A proline flanked by two cysteines marks this site on diphthamide biosynthesis protein 3 from ants (Formicidae). Around that loop lie several tyrosines and a cluster of acidic side chains.

The target sequence: MSRLDYYDEVEIEDFEYDEDEEVYYYPCPCGDQFQISLSDLAAGEEEVTCPSCSLVIKVIYDKEIFRIKQEELERKSDKKELATQQV

The binder, a nanobody (VHH), starts as: QVQLQESGGGLVQAGGSLRLSCTTSGFTDDNYVGSWFRQAPGEEREFVGAILARNGRADYADSVKGRFTISRDNAKNTFYLQMNSLKTEDTAVYYCAALYRFRYPSGKAEHEWYWGQGTQVTVSS

Structure prediction before any mutation:
Amino acid sequence: MSRLDYYDEVEIEDFEYDEDEEVYYYPCPCGDQFQISLSDLAAGEEEVTCPSCSLVIKVIYDKEIFRIKQEELERKSDKKELATQQV
Amino acid sequence: QVQLQESGGGLVQAGGSLRLSCTTSGFTDDNYVGSWFRQAPGEEREFVGAILARNGRADYADSVKGRFTISRDNAKNTFYLQMNSLKTEDTAVYYCAALYRFRYPSGKAEHEWYWGQGTQVTVSS
């Protein structure tokens, strides 16, 4: 059930992505950051709560695109692991 | 060049009310979040509340909910902090700030903070 009184609705394209941690960041007006992982997005998560205050935003994104992204990263990891085992 | 200027600070009796204004200049649209912070001597800066300039939606820190209200008037490039039922604990320098979202032709967005200089609010018993 969607929350009706989100502080804001933000498109995922407006987040900054950290490739190493696989986490998307968006600034909170309190000075902290909202954060949501690629795996949470792939699982269909839409809500992010600021860790320092109680503001909640809704993340606008295409869930199917993110499910595909997660599957591609998993295939790349499996290929790398398999190649290492072929010594 | 973006500038923010607070006004309306001063001395007020406990239980009283005061309204702060933050006038913005240099923004080309309403794509920002107007925020209020405060800092008492020897304390860390504290978030008070924020308002989305585009739609007027606001939210507040728990310490001021029910007493403080944030509003905006985009025609005047101004957002406000209405402080009611003031307590001596509300004594601080109040800062307005704006978190502005820039969007490049590529579609990429970046965020930048702009700050006012602060205005003193003193609540006496």
């Amino acid at each position: 059930m969607s929350r009706l009184d989100y502080y804001d609705e933000v498109e995922i394209e407006d987040f900054e992505y950290d490739e190493d941690e696989e986490v998307y960041y968006y600034p909170c007006p309190c000075g902290d950051q909202f954060q949501i992982s690629l795996s949470d997005l792939a699982a269909g998560e839409e809500e992010v709560t600021c860790p320092s205050c109680s503001l909640v935003i809704k993340v606008i994104y295409d869930k199917e695109i993110f499910r595909i992204k997660q599957e591609e990263l998993e295939r790349k990891s499996d290929k790398k692991e398999l190649a290492t085992q072929q010594v | 060049q973006v500038q923010l200027q607070e006004s309306g600070g001063g001395l007020v009796q406990a239980g009283g009310s005061l309204r702060l204004s933050c006038t913005t200049s240099g923004f080309t649209d309403d794509n920002y979040v107007g925020s209020w912070f405060r800092q008492a001597p020897g304390e860390e800066r504290e978030f008070v509340g924020a308002i989305l300039a585009r739609n007027g939606r606001a939210d507040y820190a728990d310490s001021v909910k029910g007493r403080f209200t944030i509003s905006r008037d985009n025609a005047k490039n101004t957002f406000y902090l209405q402080m009611n039922s003031l307590k001596t604990e509300d004594t601080a320098v109040y800062y307005c700030a704006a978190l502005y979202r820039f969007r490049y032709p590529s579609g990429k967005a970046e965020h930048e903070w702009y700050w006012g200089q602060g205005t003193q609010v003193t609540v006496s018993s």

None of these nanobodies has been made or assayed, so structures and outcomes alike are computed. Residues are numbered sequentially along each chain, without an antibody scheme.

In the starting model, that proline, the target's P29, is surrounded by the binder's V33, F47, A50 and W113, and its backbone is hydrogen-bonded to the binder's S35. Of the nanobody's binding loops, CDR1 meets P29, CDR2 lies along the target's Y6, Y7 and D8, and CDR3 reaches its D14, Y26 and P27. Each step alters the current lead, the best design so far, and is compared with it.

The binder's R101, in CDR3, forms a salt bridge with the target's D14. What happens when R101G removes the side chain?

Result: The modelled interaction gets weaker, and the starting design stays. The variant cannot be placed reliably on the target. Losing the charge pair may contribute, as may the flexibility glycine brings to a loop.

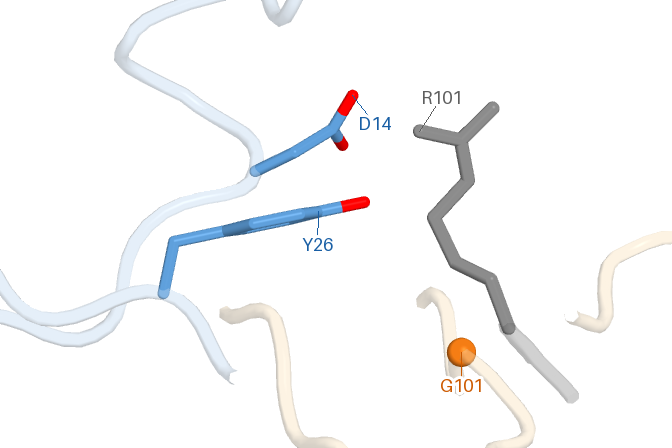
R101G beside the target's D14 and Y26, with the old side chain in gray, the new one in orange and target residues in blue. In every panel, a dashed line is a polar contact in that particular model; a bond that most other predictions lack is treated as absent in the text.

In CDR2, L52 rests against the target's Y7 and D8, while R57 touches its Y6 and Y7 and hydrogen-bonds to the Y6 backbone. In CDR3, W113 covers the target's P29. How do amides fare here, in L52N+R57N+W113Q?

Result: A large predicted loss, with no trustworthy binding arrangement. Removing nonpolar surface from separate patches is a plausible cause, but this step cannot single out a replacement.

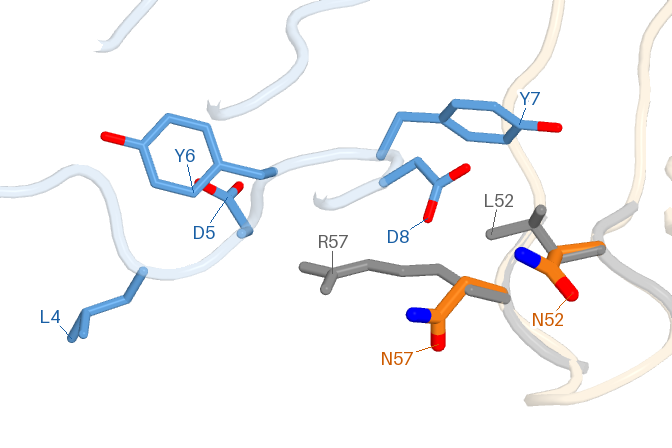
R57N and L52N near the target's Y6, Y7 and D8, with the variant overlaid on the earlier design's pose.

The binder's D59, in CDR2, leans on the target's L55. Does D59S, which leaves a smaller, uncharged side chain, make a difference?

Result: The modelled interaction is essentially unchanged, and aspartate stays. Serine touches the target's Y7 instead of L55, suggesting that neither the charge nor that particular contact is essential.

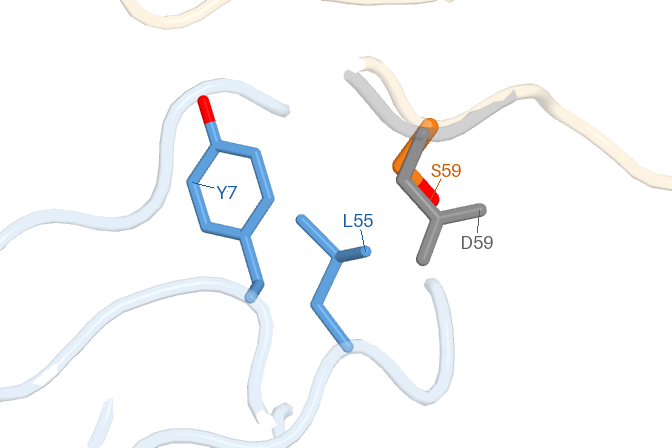
D59S with the target's Y7 and L55.

L52I moves a branch of this CDR2 side chain closer to the backbone. How does that suit a position lying against the target's Y7 and D8?

Result: The prediction holds about level, so leucine is kept. Isoleucine meets the same target residues, and the patch seems to accept either shape.

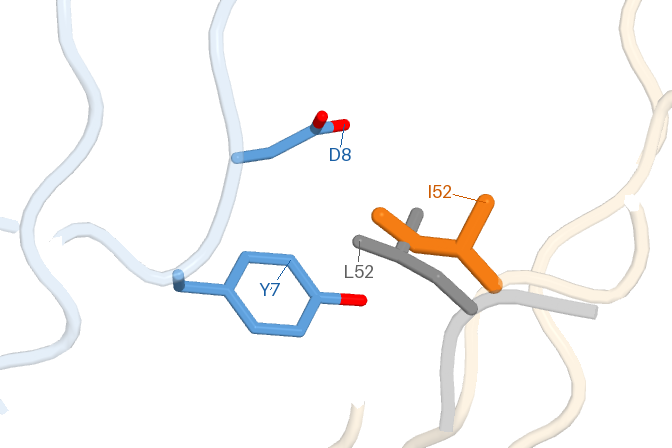
L52I next to the target's Y7 and D8.

What about R57N alone? It puts a short, neutral amide in place of the binder's arginine, which lies along the target's Y6 and Y7 and bonds to the Y6 backbone.

Result: The modelled interaction gets stronger, and R57N joins the current lead. Asparagine hydrogen-bonds to the target's backbone at both Y6 and Y7. An amide can donate and accept hydrogen bonds, which probably suits exposed backbone. This same replacement was part of L52N+R57N+W113Q, so a losing combination can hide a useful change.

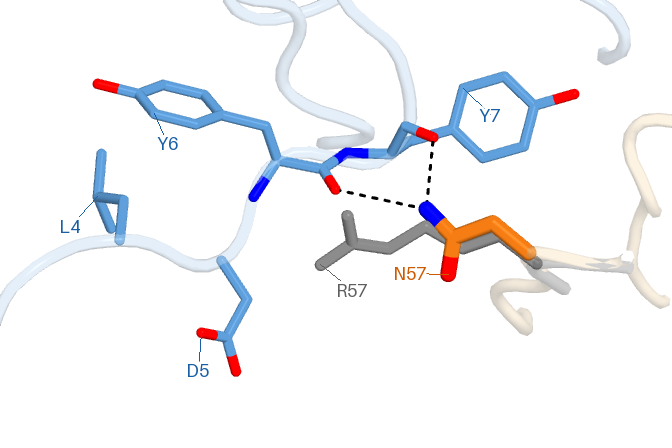
R57N alongside the target's L4, D5, Y6 and Y7.

The binder's N57 now bonds to the target's backbone, its D59 touches the target's L55, and its R101 pairs with the target's D14. Where does N57F+D59A+R101H take the design?

Result: To a large predicted loss. Phenylalanine lies against the target's D5, Y6 and Y7 without the backbone bonds, alanine still meets L55, and histidine hardly reaches D14. The binder's V33 gains contact with the target's Y7, while its S35 loses the bond to the P29 backbone. The added packing apparently cannot make up for the lost polar contacts, though each replacement's share is unknown.

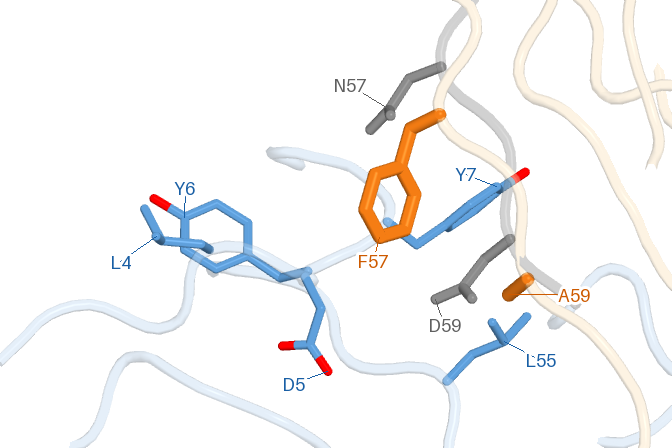
N57F and D59A among the target's D5, Y6, Y7 and L55.

D59V swaps the binder's aspartate for a branched, nonpolar side chain beside the target's L55. What does that do?

Result: The modelled interaction weakens. Valine keeps the L55 contact, but the binder's A50 loses a contact it has with the target's Y7 in the current lead. Since serine is tolerated at this position, valine's branched shape may be disturbing its neighbours.

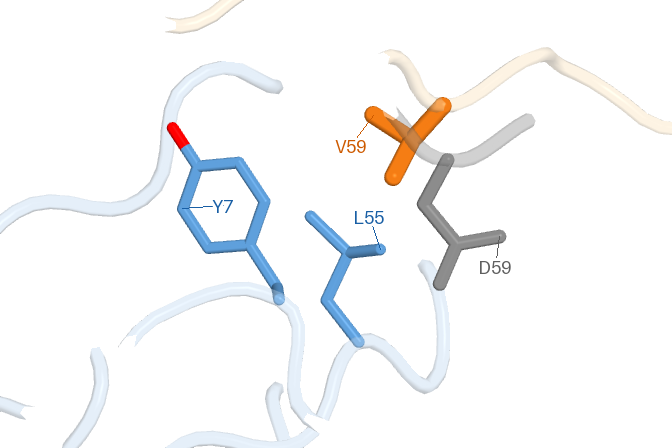
D59V near the target's Y7 and L55.

In CDR2, A50 touches the target's Y7 and P29, and N57 bonds to its Y6 and Y7 backbone. In CDR3, L99 sits on the target's P27. How does A50K+N57S+L99Y compare?

Result: The predicted loss is large, and the complex has no dependable arrangement. Lysine and tyrosine may crowd the target's prolines, and serine may be too short for the backbone bonds, but these possibilities cannot be separated here.

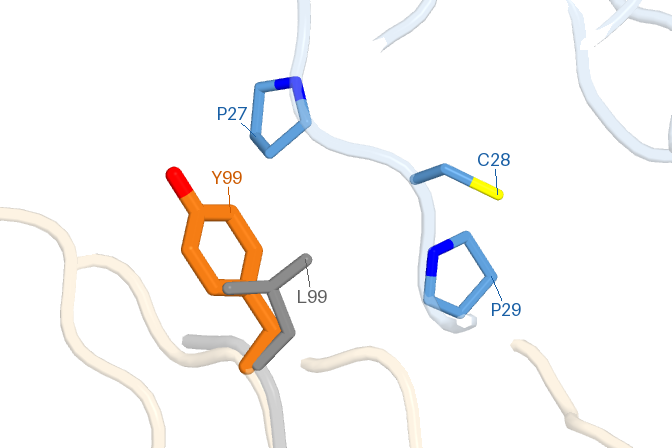
L99Y by the target's P27, C28 and P29, with the variant superimposed on the earlier design's pose.

Another CDR3 arginine, R103, also forms a salt bridge with the target's D14. What follows from R103V?

Result: The modelled interaction gets much weaker, and the binder's placement becomes uncertain. A short, nonpolar valine cannot pair with aspartate, which likely explains the drop. The binder's remaining R101 does not seem to compensate.

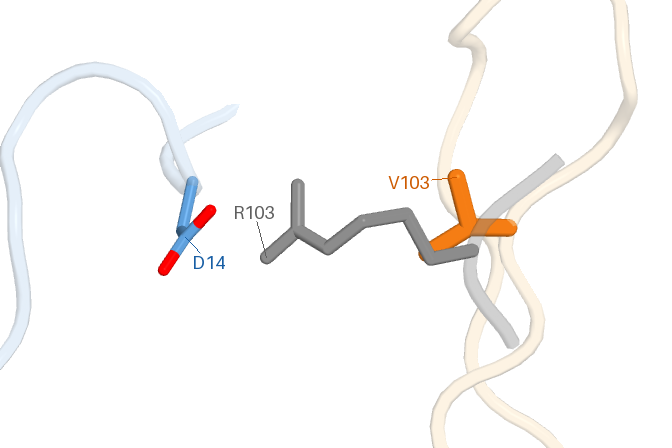
R103V with the target's D14.

V33 in CDR1 touches the target's P29, A53 in CDR2 has no consistent partner, and R101 in CDR3 pairs with the target's D14. What is the effect of V33Y+A53M+R101V?

Result: A predicted gain, and all three replacements are carried forward. Tyrosine spans the target's Y7, D8, Y26 and P29, hydrogen-bonding to D8 and Y26. Valine settles against the target's D14, Y26 and P27, while methionine finds no lasting contact. Elsewhere, the binder's R103 adds a salt bridge to the target's E11. The target's Y7 gains a bond to the binder's L52 backbone and contact with its N57, while parting from its A50. The new tyrosine looks influential, but this step alone cannot assign credit.

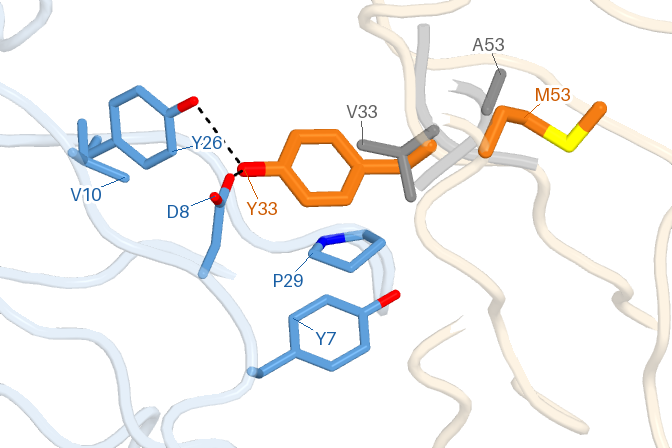
V33Y and A53M with the target's Y7, D8, V10, Y26 and P29.

With the binder's V101 now against the target's D14, Y26 and P27, how does the small, polar replacement V101S behave?

Result: There is no appreciable predicted change, and valine remains. Serine hydrogen-bonds to the target's Y26, while the binder's Y33 gives up its own bond to that residue. The exchange may roughly balance out.

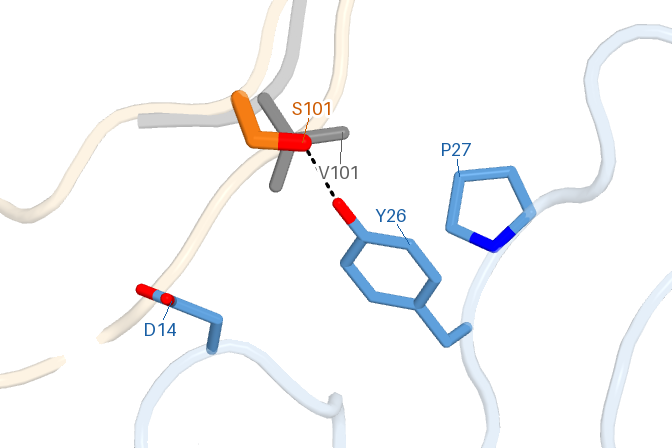
V101S beside the target's D14, Y26 and P27.

The binder's Y33 touches the target's Y7, D8, Y26 and P29, with hydrogen bonds to D8 and Y26. What if Y33F keeps the ring and removes only the hydroxyl?

Result: The modelled interaction gets weaker. Phenylalanine retains only the P29 contact. The binder's R103 also loses the target's E11 and E13, although framework residue F47 picks up the target's C53. The hydroxyl probably holds the ring in place across the site, so an aromatic ring alone does not reproduce what tyrosine does.

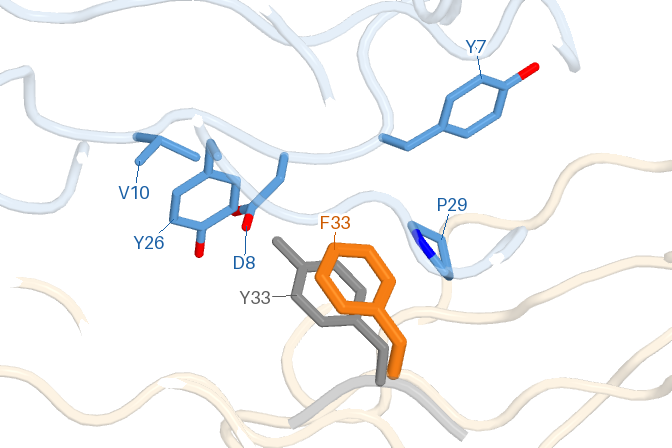
Y33F among the target's Y7, D8, V10, Y26 and P29.

H111, in CDR3, rests on the target's P27 in the current lead. Does exchanging its ring for an amide, with H111Q, matter?

Result: It brings a predicted loss. Glutamine still touches P27, so the contacts do not explain the difference. A flat, rigid ring may simply fit against proline better than a flexible chain.

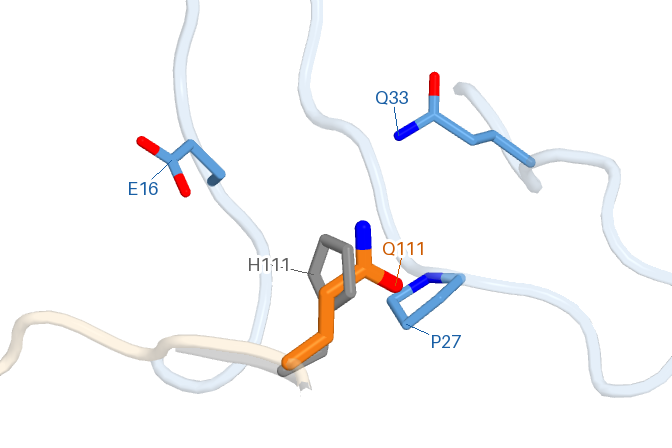
H111Q near the target's E16, P27 and Q33.

V101W puts the largest aromatic side chain where the binder's valine meets the target's D14, Y26 and P27. How does the interface respond?

Result: The modelled interaction becomes far weaker. Tryptophan touches only D14, and the binder's R103 loses its salt bridge to the target's E11. With valine and serine both accommodated, the likeliest reading is that this space is too tight for such a ring.

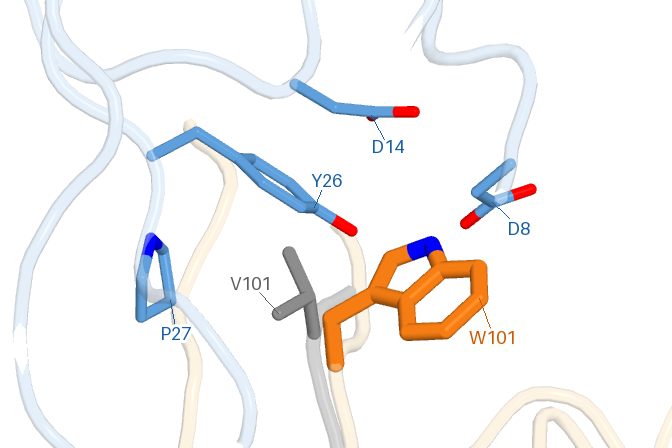
V101W with the target's D8, D14, Y26 and P27.

On the binder, N57 bonds to the target's Y6 and Y7 backbone, D59 touches the target's L55, and R103 pairs with the target's E11 and D14 while lying against E13. What comes of N57F+D59M+R103N?

Result: A large predicted loss. Phenylalanine touches the target's Y7, methionine meets its Y7 and L55, and asparagine only grazes its D14. Giving up backbone bonds and salt bridges together is the probable cause, though no replacement is isolated.

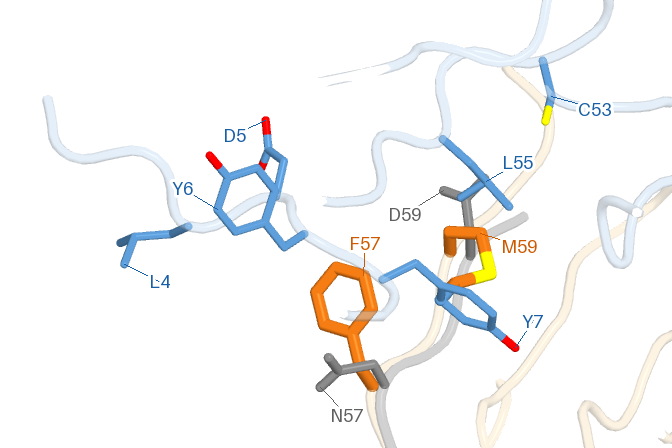
D59M and N57F around the target's Y6, Y7, C53 and L55.

R103Y sets an uncharged ring with a hydroxyl where the binder's arginine meets the target's E11, E13 and D14. Which way does the prediction move?

Result: The modelled interaction weakens. Tyrosine touches D14 and hydrogen-bonds to it, but no longer engages E11 or E13. Taken with R103V, this suggests that the acidic patch prefers a long, positively charged partner.

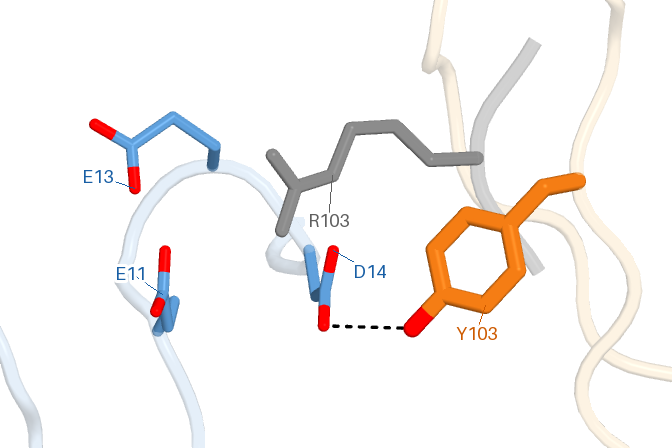
R103Y facing the target's E11, E13 and D14.

The binder's L99 lies on the target's P27. What does L99Y, seen earlier in a combination, do by itself?

Result: The predicted loss is large. Tyrosine touches the target's Y26 and P27, and the binder's W113 also reaches P27, but the binder's Y33 loses its hydrogen bond to Y26. The bulkier ring may displace its neighbours, and added contacts need not mean a better fit.

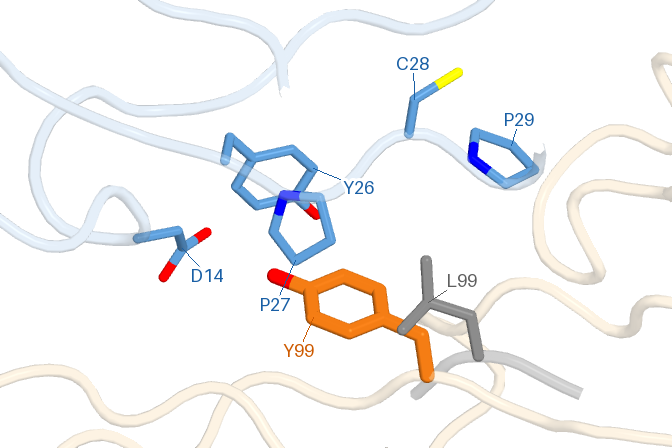
L99Y with the target's D14, Y26, P27, C28 and P29.

L99Q offers the target's P27 a polar side chain close in size to the leucine that touches it. How does that turn out?

Result: The modelled interaction gets weaker. Glutamine keeps the P27 contact, but the binder's Y33 lets go of the target's Y26 and loses its bond to D8. It instead touches the target's P27 and C28 and bonds to the P27 backbone. Both replacements at position 99 disturb Y33, suggesting that leucine helps to position it.

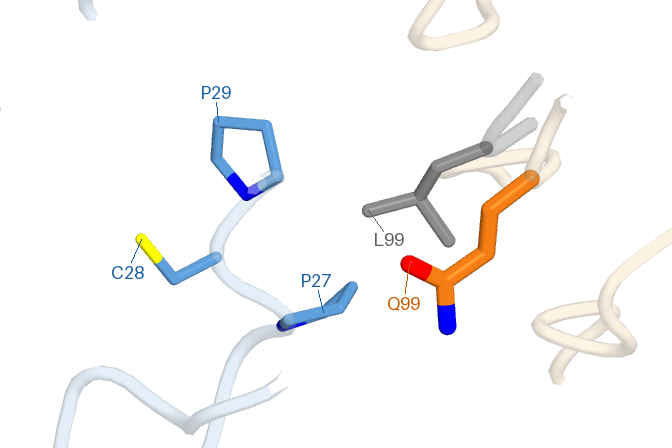
L99Q next to the target's P27, C28 and P29.

Y104, in CDR3, makes no persistent contact with the target. What happens when Y104D replaces its ring with a short, acidic side chain?

Result: The modelled interaction gets stronger, and Y104D enters the current lead. Aspartate has no regular target partner either, but the binder's L99 now reaches the target's P29, and its H111 hydrogen-bonds to the target's E16. The effect is presumably indirect, perhaps through the shape of CDR3, and the contacts do not reveal how it arises.

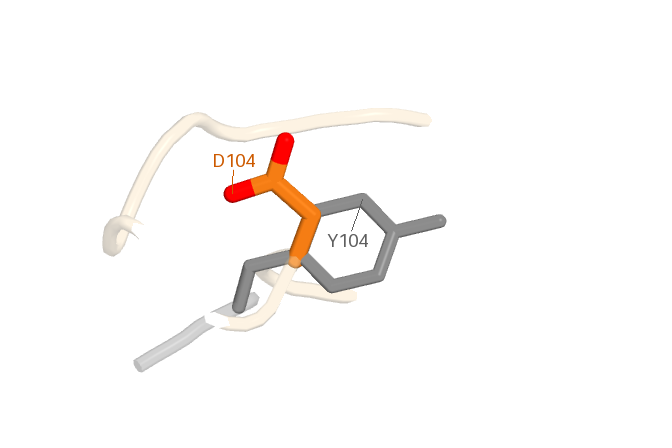
Y104D, with no target residue near enough to be drawn.

The best design overall carries V33Y+A53M+R57N+R101V+Y104D. It shows a large predicted gain over the start, and its interface is modelled with confidence.

Its sequence: QVQLQESGGGLVQAGGSLRLSCTTSGFTDDNYYGSWFRQAPGEEREFVGAILMRNGNADYADSVKGRFTISRDNAKNTFYLQMNSLKTEDTAVYYCAALYVFRDPSGKAEHEWYWGQGTQVTVSS

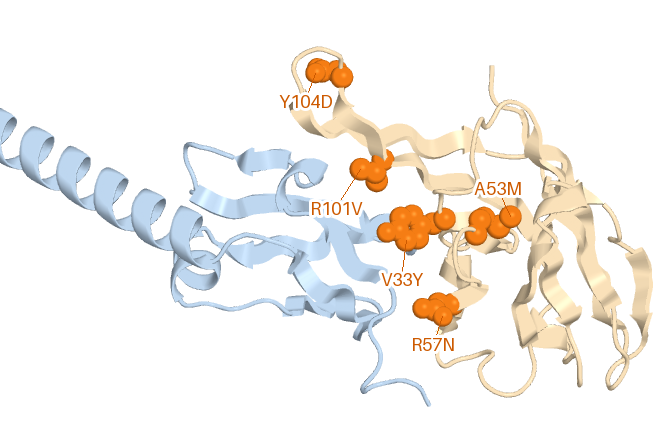
The whole final complex, with the target in pale blue, the binder in pale orange and the side chains that differ from the start as orange spheres.

For this target, the predictions favor a binder that fits closely around the proline-rich loop and makes polar contacts on either side. The binder's Y33 is central, laying its ring against the target's Y7 and P29 and bonding through its hydroxyl to D8 and Y26. Against the target's P27, leucine is preferred at binder position 99, histidine at 111, and a compact valine or serine at 101. The binder's S35, F37, F47, A50 and W113 complete the surface around the target's P29 and C30, although none is varied alone.

Along the target's Y6 and Y7, the predictions favor asparagine at binder position 57, which in the final model bonds to the Y7 backbone. Nearby, the binder's R54 pairs with the target's D8. Binder position 52 accepts leucine or isoleucine, and 59 accepts aspartate or serine. The target's acidic E11 and D14 call for arginine at binder position 103. Aspartate is favored over tyrosine at 104 despite having no steady contact, while the value of the binder's M53 remains unresolved.

The binder changes to avoid, by these predictions, are bulky rings at 99 or 101, glutamine at 99 or 111, glycine at 101, valine at 59, and removal of either the hydroxyl at 33 or the positive charge at 103.